Target, the HynD protein from Desulfovibrionaceae: MCLATPCKIVEFEDDDVARVQVGDSETFIKCVVMLLPEKPAIGEYVLVHAGFAINVVEEEEARKTIALLEEMTELTGVKPVGNTAFDLSE

Starting nanobody, numbered sequentially rather than by an antibody scheme: QVQLVESGGGLVQAGGSLRLSCAASGFTSDDYLDAWFRRAPGKEREFVAAITSIDGETFYTDSVKGRFTISRDHAKNTVSLQMNSLRPEDTAVYYCATVNMDTFRPYWGQGTRVTVSA

Here is the predicted structure of the unmutated complex.
Amino acid sequence: MCLATPCKIVEFEDDDVARVQVGDSETFIKCVVMLLPEKPAIGEYVLVHAGFAINVVEEEEARKTIALLEEMTELTGVKPVGNTAFDLSE
Amino acid sequence: QVQLVESGGGLVQAGGSLRLSCAASGFTSDDYLDAWFRRAPGKEREFVAAITSIDGETFYTDSVKGRFTISRDHAKNTVSLQMNSLRPEDTAVYYCATVNMDTFRPYWGQGTRVTVSA
């Protein structure tokens, strides 16, 4: 099981599909937001699994998780698995 | 053409059980999400449960955890929602949905009504 990197909502393509920034990276992906209890706002963070958002994460908690994943990368030399969460959805 | 047809709704007393089924046709993606949603009178649509196509991982909204179970029968191309320990607040029209995860396009059924009486 891969650890999910928090993603920030940057725009919507329609009511159900968001474009999100993976952590603090330059990587942007699409995800379905319809499983969330309320439609998230631009700027909010979500955890993405297999192409869909499963939770809204508070900004402070998202920043802590992102910092932890960056620290793991520095200690191991291995990029966090969050960017590969979609690749494991198969 | 993709079609989703729900069945199994009805009237049940609190504490009872129902099993909803969703039959899918015309859908051919290998990467999709099957889900159940519900809409109570006067309220917005609420996510209930989902199951992924690839590895069968399941997700539930907190209010139904431990009471509802989503499952898929690949041979019959059906998705089911077993609902146990039903409460009046579970009263809603239940919709199945399938989301193509390559295109992000959702498909919706017409809904089946569940009424839970005290």

All structures and outcomes here are computed predictions, not measurements.

## Variant 1: L33Y

Q: The binder's Leu33, in CDR1, rests against the target's Leu35 and Phe52. What does L33Y do?

A: The calculation strongly disfavors it, and the starting design remains the parent sequence. No reliable binding pose emerges. Tyrosine may be too bulky or too polar for this hydrophobic spot.

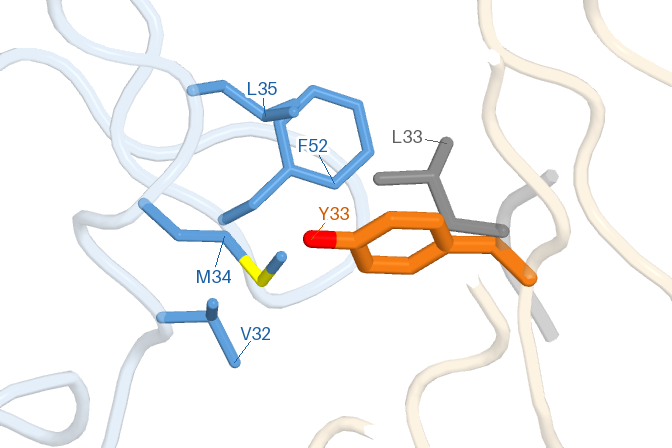
L33Y near target Val32, Met34, Leu35 and Phe52, with the old side chain gray, the new one orange and target residues blue. Only one of the repeated predictions is pictured each time, with dashes for its possible hydrogen bonds; some don't hold up in repeat predictions, and the text doesn't count them.

## Variant 2: T52N

Q: Thr52 in the binder's CDR2 touches the target's Phe52. How does T52N fare?

A: It is heavily disfavored and is dropped. The nanobody can no longer be placed with confidence. Asparagine's polar amide probably offers the target's ring less nonpolar surface than threonine does.

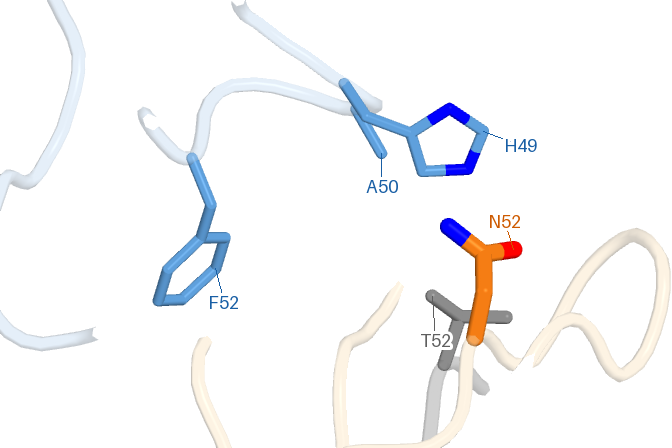
T52N beside target His49, Ala50 and Phe52.

## Variant 3: G56D and M101L

Q: Gly56 in CDR2 has no stable target contact, while Met101 in CDR3 lies against the target's Val32 and Gly51. What follows from G56D with M101L?

A: The pair is favored by the calculation, and both swaps enter the parent sequence. Asp56 has no lasting contact either, and Leu101 only grazes the target's Ala50 and Gly51. These contacts do not explain the gain, and this variant alone cannot assign it to either swap.

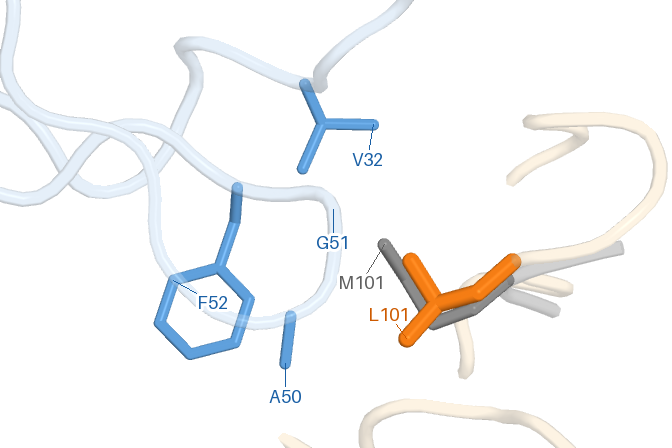
M101L with target Val32, Ala50, Gly51 and Phe52.

## Variant 4: F104E and P106F

Q: In CDR3, Phe104 covers the target's Val17, Lys30, Cys31, Val32 and Gly51, and Pro106 brushes its Met34. What if F104E and P106F are combined?

A: The calculation disfavors this by a wide margin, so neither is kept. The pose is uncertain. A charge on a largely nonpolar patch is a plausible cost, but the new ring at position 106 could also interfere.

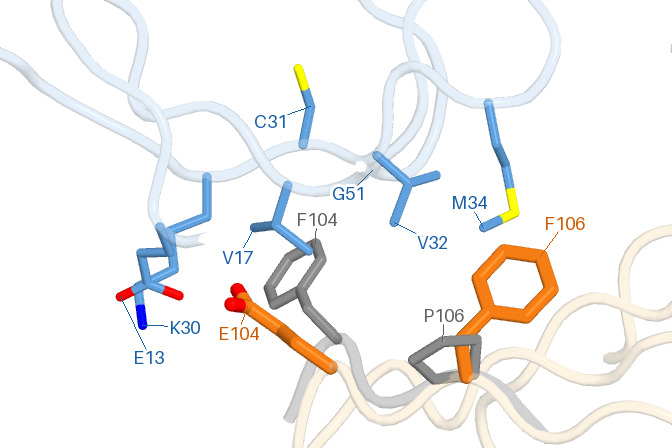
F104E and P106F laid onto the parent's pose, with target Val17, Lys30, Cys31, Val32 and Met34.

## Variant 5: L33F and L101H

Q: Binder Leu33 meets target Leu35 and Phe52, and binder Leu101 just reaches target Ala50 and Gly51. How do L33F and L101H fare together?

A: They are strongly disfavored, and the parent sequence stands. No dependable complex is predicted. Either rigid ring might fit poorly where leucine sat, and their effects cannot be separated.

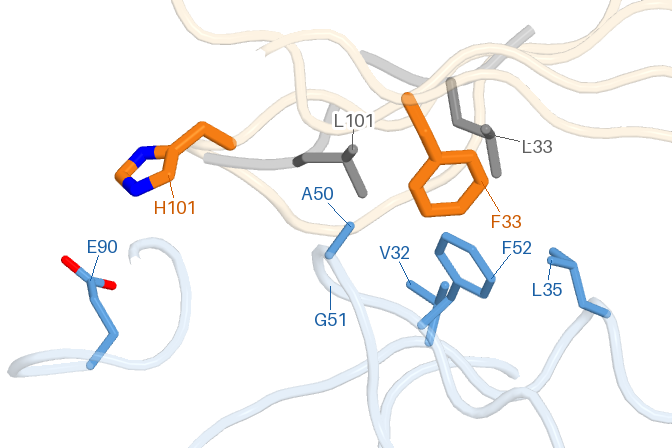
L33F and L101H among target Val32, Leu35, Ala50, Gly51 and Phe52.

## Variant 6: I54L and D55Y

Q: Neither Ile54 nor Asp55 in the binder's CDR2 consistently touches the target. What comes of I54L with D55Y?

A: The calculation has no real preference, and the parent sequence is retained. The new side chains also lack stable contacts, which may be why even removing a charge matters so little.

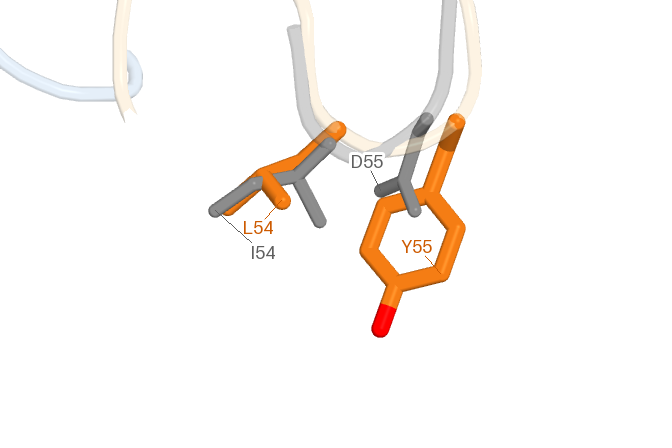
I54L and D55Y, with no target residue close enough to draw.

## Variant 7: F104Y

Q: F104Y adds a hydroxyl to the CDR3 ring that lies on target Val17, Lys30, Cys31, Val32 and Gly51. What is the effect?

A: The swap is disfavored, so Phe104 stays. The predicted pose is too doubtful for its contacts to be read. A partly buried hydroxyl must give up water, and this patch may not repay that cost.

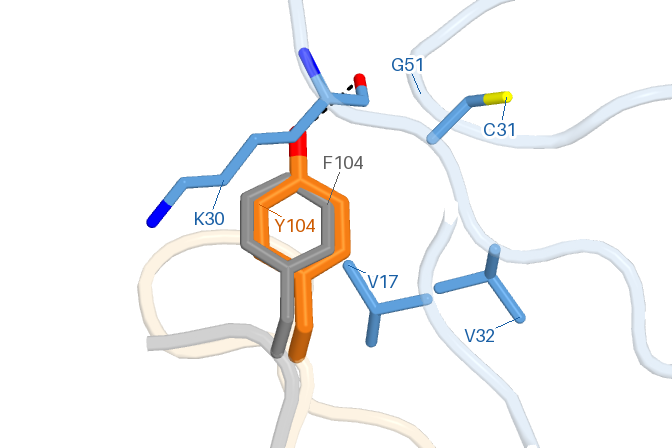
F104Y against target Val17, Lys30, Cys31, Val32 and Gly51.

## Variant 8: L101M

Q: Binder Leu101 lightly touches target Ala50 and Gly51. What happens when L101M restores methionine, with Asp56 still in place?

A: The variant is neither favored nor disfavored, and Leu101 is carried forward. Met101 lies against target Val32, Gly51 and Phe52, yet the fuller contact brings no computed advantage. Since the two residues perform alike, G56D probably accounts for the gain in variant 3.

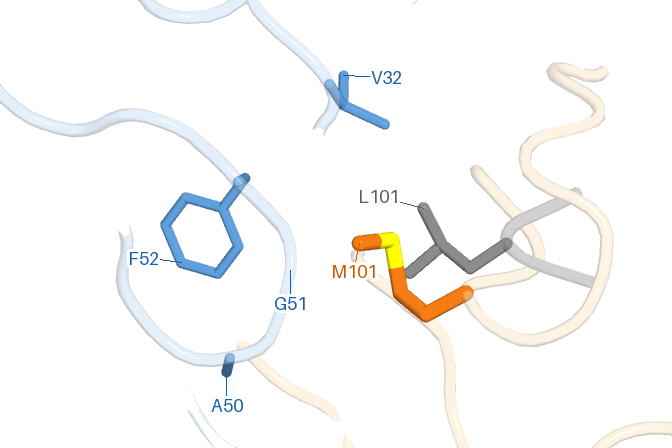
L101M near target Val32, Ala50, Gly51 and Phe52.

## Variant 9: L101Y

Q: What about L101Y, which replaces the same CDR3 leucine at the edge of target Ala50 and Gly51?

A: The calculation sharply disfavors it, and leucine remains. The model finds no convincing arrangement of the two proteins. Alanine and glycine leave the target's backbone close to the surface, perhaps with little room for a large, rigid ring.

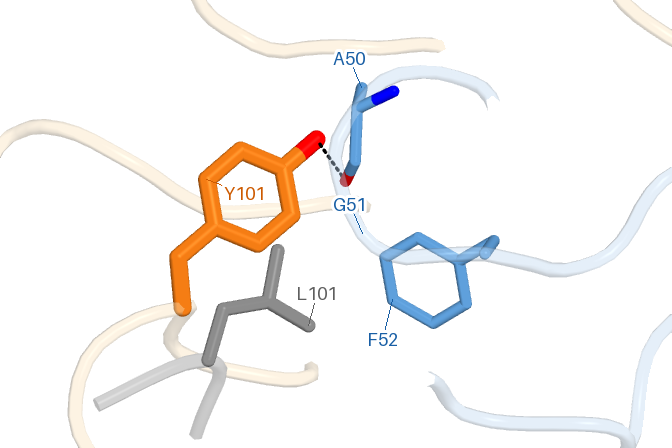
L101Y beside target Ala50, Gly51 and Phe52.

## Variant 10: D31N

Q: Asp31 in CDR1 makes no persistent contact with the target. How does D31N, which removes its charge, compare?

A: It is favored by the calculation and joins the parent sequence. Asn31 has no regular partner either, although binder Leu101 now settles against target Phe52. The effect may be indirect, through loop shape or reduced repulsion from an acidic target, but the contacts do not establish a cause.

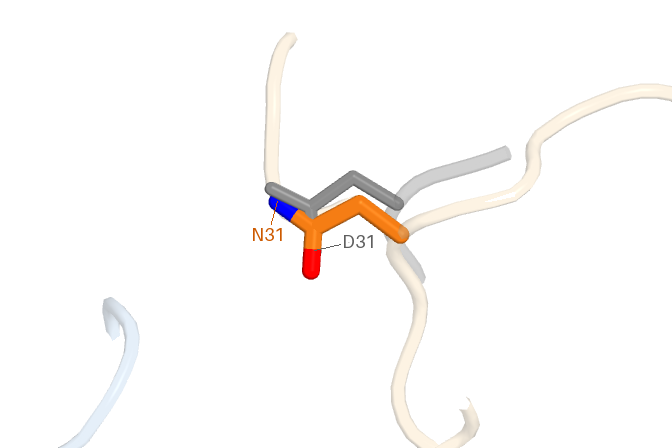
D31N, with no target residue near enough to show.

## Variant 11: T52Y

Q: Binder Thr52 leans on target Phe52. What does the aromatic side chain of T52Y do there?

A: The result is about level with the parent sequence, which keeps threonine. Tyr52 touches target Ala50 as well as Phe52, while binder Phe104 loses target Val32, so gain and loss may cancel. Because a large ring is tolerated, asparagine's earlier problem looks more like polarity than size.

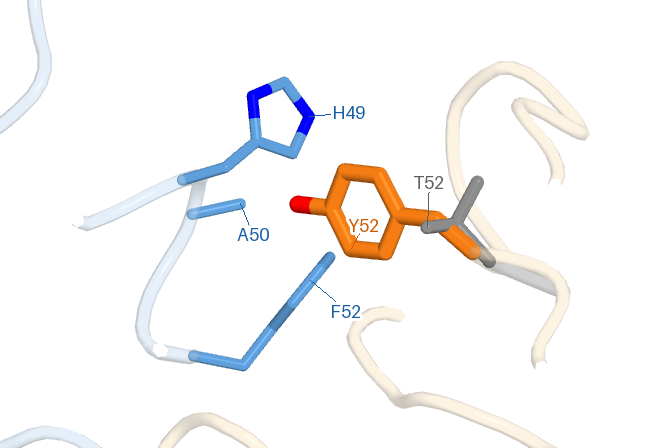
T52Y with target His49, Ala50 and Phe52.

## Variant 12: F104Y with Asn31 present

Q: Binder Phe104 still spans target Val17, Lys30, Cys31, Val32 and Gly51. How does F104Y fare now that the parent sequence carries Asn31?

A: Again the calculation disfavors it, and it is set aside. Tyr104 forms a hydrogen bond to the backbone of target Lys30 and keeps the old partners except Gly51, while binder Leu101 loses target Phe52. The new bond apparently does not make up for the altered packing.

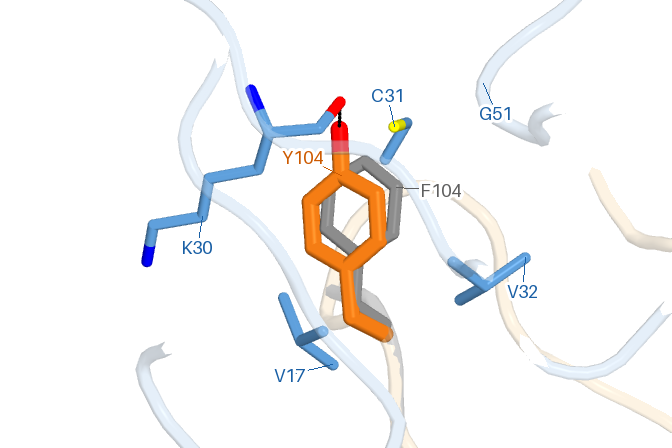
F104Y among target Val17, Lys30, Cys31, Val32 and Gly51.

## Variant 13: T52M and F104M

Q: Binder Thr52 contacts target Phe52, and binder Phe104 occupies the patch around target Val17 and Cys31. What do T52M and F104M do together?

A: They are strongly disfavored, and neither is adopted. Met52 reaches target Ala50 and Phe52, but Met104 holds only Val32 and Gly51, giving up Val17, Lys30 and Cys31. Binder Leu101 also parts from target Phe52. Losing the broad aromatic face is a likely cause, though neither swap is tested alone.

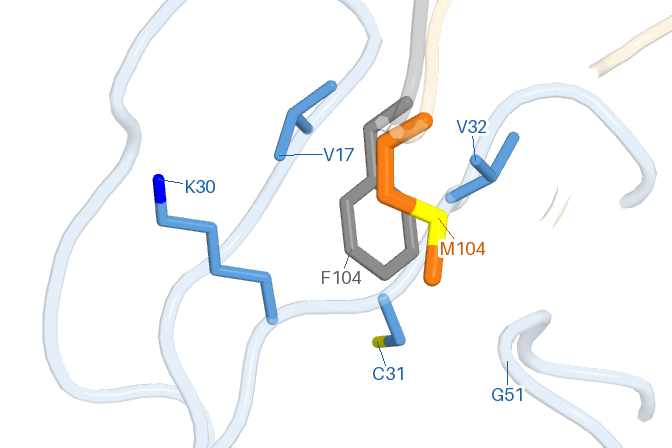
F104M near target Val17, Lys30, Cys31, Val32 and Gly51.

## Variant 14: L101I

Q: Binder Leu101 now sits against target Gly51 and Phe52. What does L101I, a swap between isomers, change?

A: It is heavily disfavored by the calculation, leaving the parent sequence as it was. No trustworthy pose results. Isoleucine branches next to the backbone, unlike leucine and methionine, and may distort the loop or crowd the target.

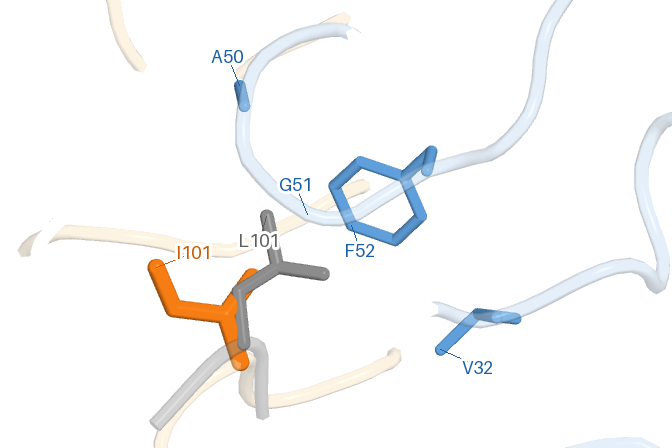
L101I beside target Val32, Ala50, Gly51 and Phe52.

## Variant 15: P106I

Q: Pro106 in CDR3 makes only glancing contact with target Met34. How does P106I fare?

A: The calculation favors it, and Ile106 becomes part of the parent sequence. It presses against target Asp16 and Met34, although binder Phe104 loses target Val32. The larger aliphatic side chain probably adds to the enclosure that binder Phe37, Val99 and Trp108 form around Met34. Removing proline's backbone constraint may help too.

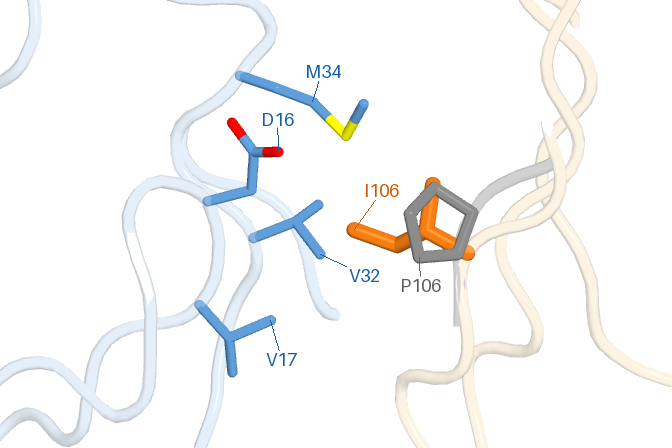
P106I with target Asp16, Val17, Val32 and Met34.

## Variant 16: L33I and E57D

Q: Binder Leu33 touches target Leu35 and Phe52, while Glu57 in CDR2 lies along target His49 and hydrogen-bonds to it. What results from L33I with E57D?

A: The combination is disfavored and is not kept. Ile33 retains only Phe52, and the shorter Asp57 hardly reaches His49, losing the hydrogen bond. Binder Ala50 picks up target Leu35, and binder Phe104 trades target Gly51 for Val32. Either swap could be responsible.

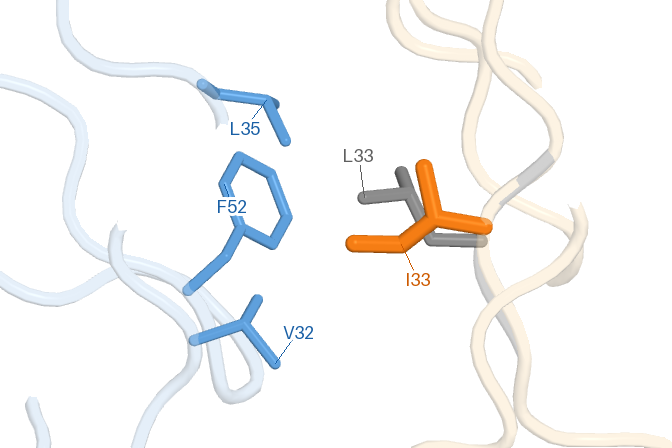
L33I near target Val32, Leu35 and Phe52.

## Variant 17: L33E and I106L

Q: Binder Leu33 lies against target Leu35 and Phe52, and binder Ile106 against target Asp16 and Met34. What happens with L33E and I106L?

A: The calculation strongly disfavors the pair, so the parent sequence is unchanged. The binding geometry is left unresolved. A carboxylate between hydrophobic residues seems the likelier problem, but a cost from I106L cannot be excluded.

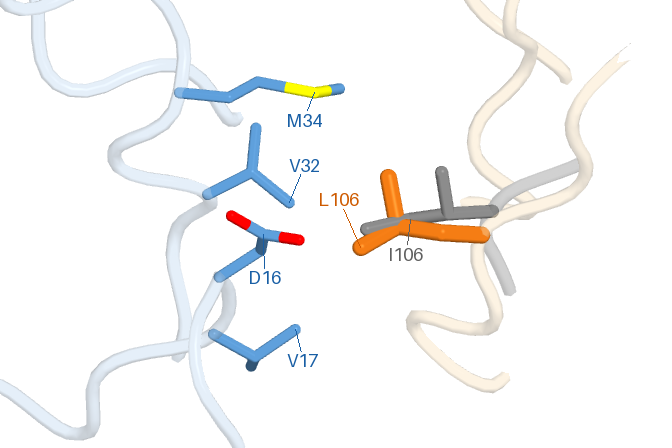
I106L beside target Asp16, Val17, Val32 and Met34.

## Variant 18: L33I

Q: What does L33I do alone, where binder Leu33 bridges target Leu35 and Phe52?

A: It is disfavored by the calculation, and leucine is retained. Ile33 again touches Phe52 but not Leu35, which meets binder Ala50 instead. Leucine's shape seems better suited to reaching both, and this swap may explain at least part of variant 16's result.

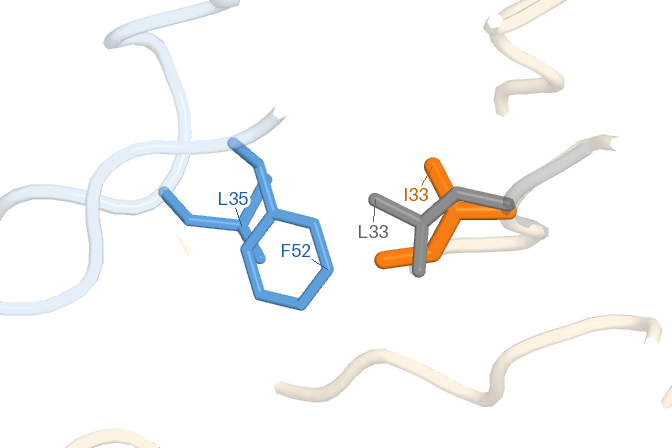
L33I with target Leu35 and Phe52.

## The resulting design

The best design overall carries D31N, G56D, M101L and P106I: QVQLVESGGGLVQAGGSLRLSCAASGFTSDNYLDAWFRRAPGKEREFVAAITSIDDETFYTDSVKGRFTISRDHAKNTVSLQMNSLRPEDTAVYYCATVNLDTFRIYWGQGTRVTVSA

The calculation favors it over the start by a large margin, and its interface is predicted with moderate confidence.

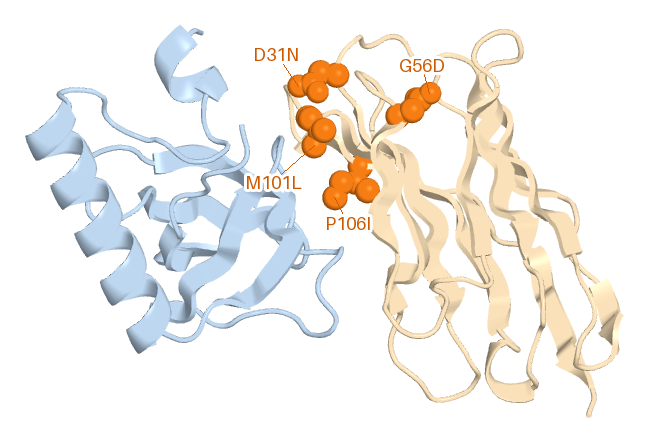
The whole final complex, with the target pale blue, the binder pale orange and side chains that differ from the start as orange spheres.

## What HynD wants from a binder

The predictions favor a mostly hydrophobic, closely fitted surface. Target Met34 is surrounded by binder Phe37, Val99, Trp108 and position 106, where isoleucine is preferred to proline. Target Leu35 is met by binder Leu33 and Phe47, and target Phe52 by binder Leu33, Thr52, Phe59 and Leu101. Binder Phe104 covers target Val17, Lys30, Cys31 and Gly51.

The modelled interface also has a salt bridge from binder Arg45 to target Asp16 and a hydrogen bond from binder Glu57 to target His49, though no variant tests either alone. Outside the contact surface, the binder's Asn31 and probably Asp56 are favored for reasons that remain unclear.

At the contacting binder positions that were varied, the predictions favor leucine at 33, threonine or tyrosine at 52, leucine or methionine at 101, phenylalanine at 104 and isoleucine at 106. They disfavor tyrosine or isoleucine at 33 and 101, asparagine at 52 and tyrosine at 104. Paired swaps also suggest, less firmly, avoiding a negative charge at 33 or 104 and keeping the aromatic ring at 104.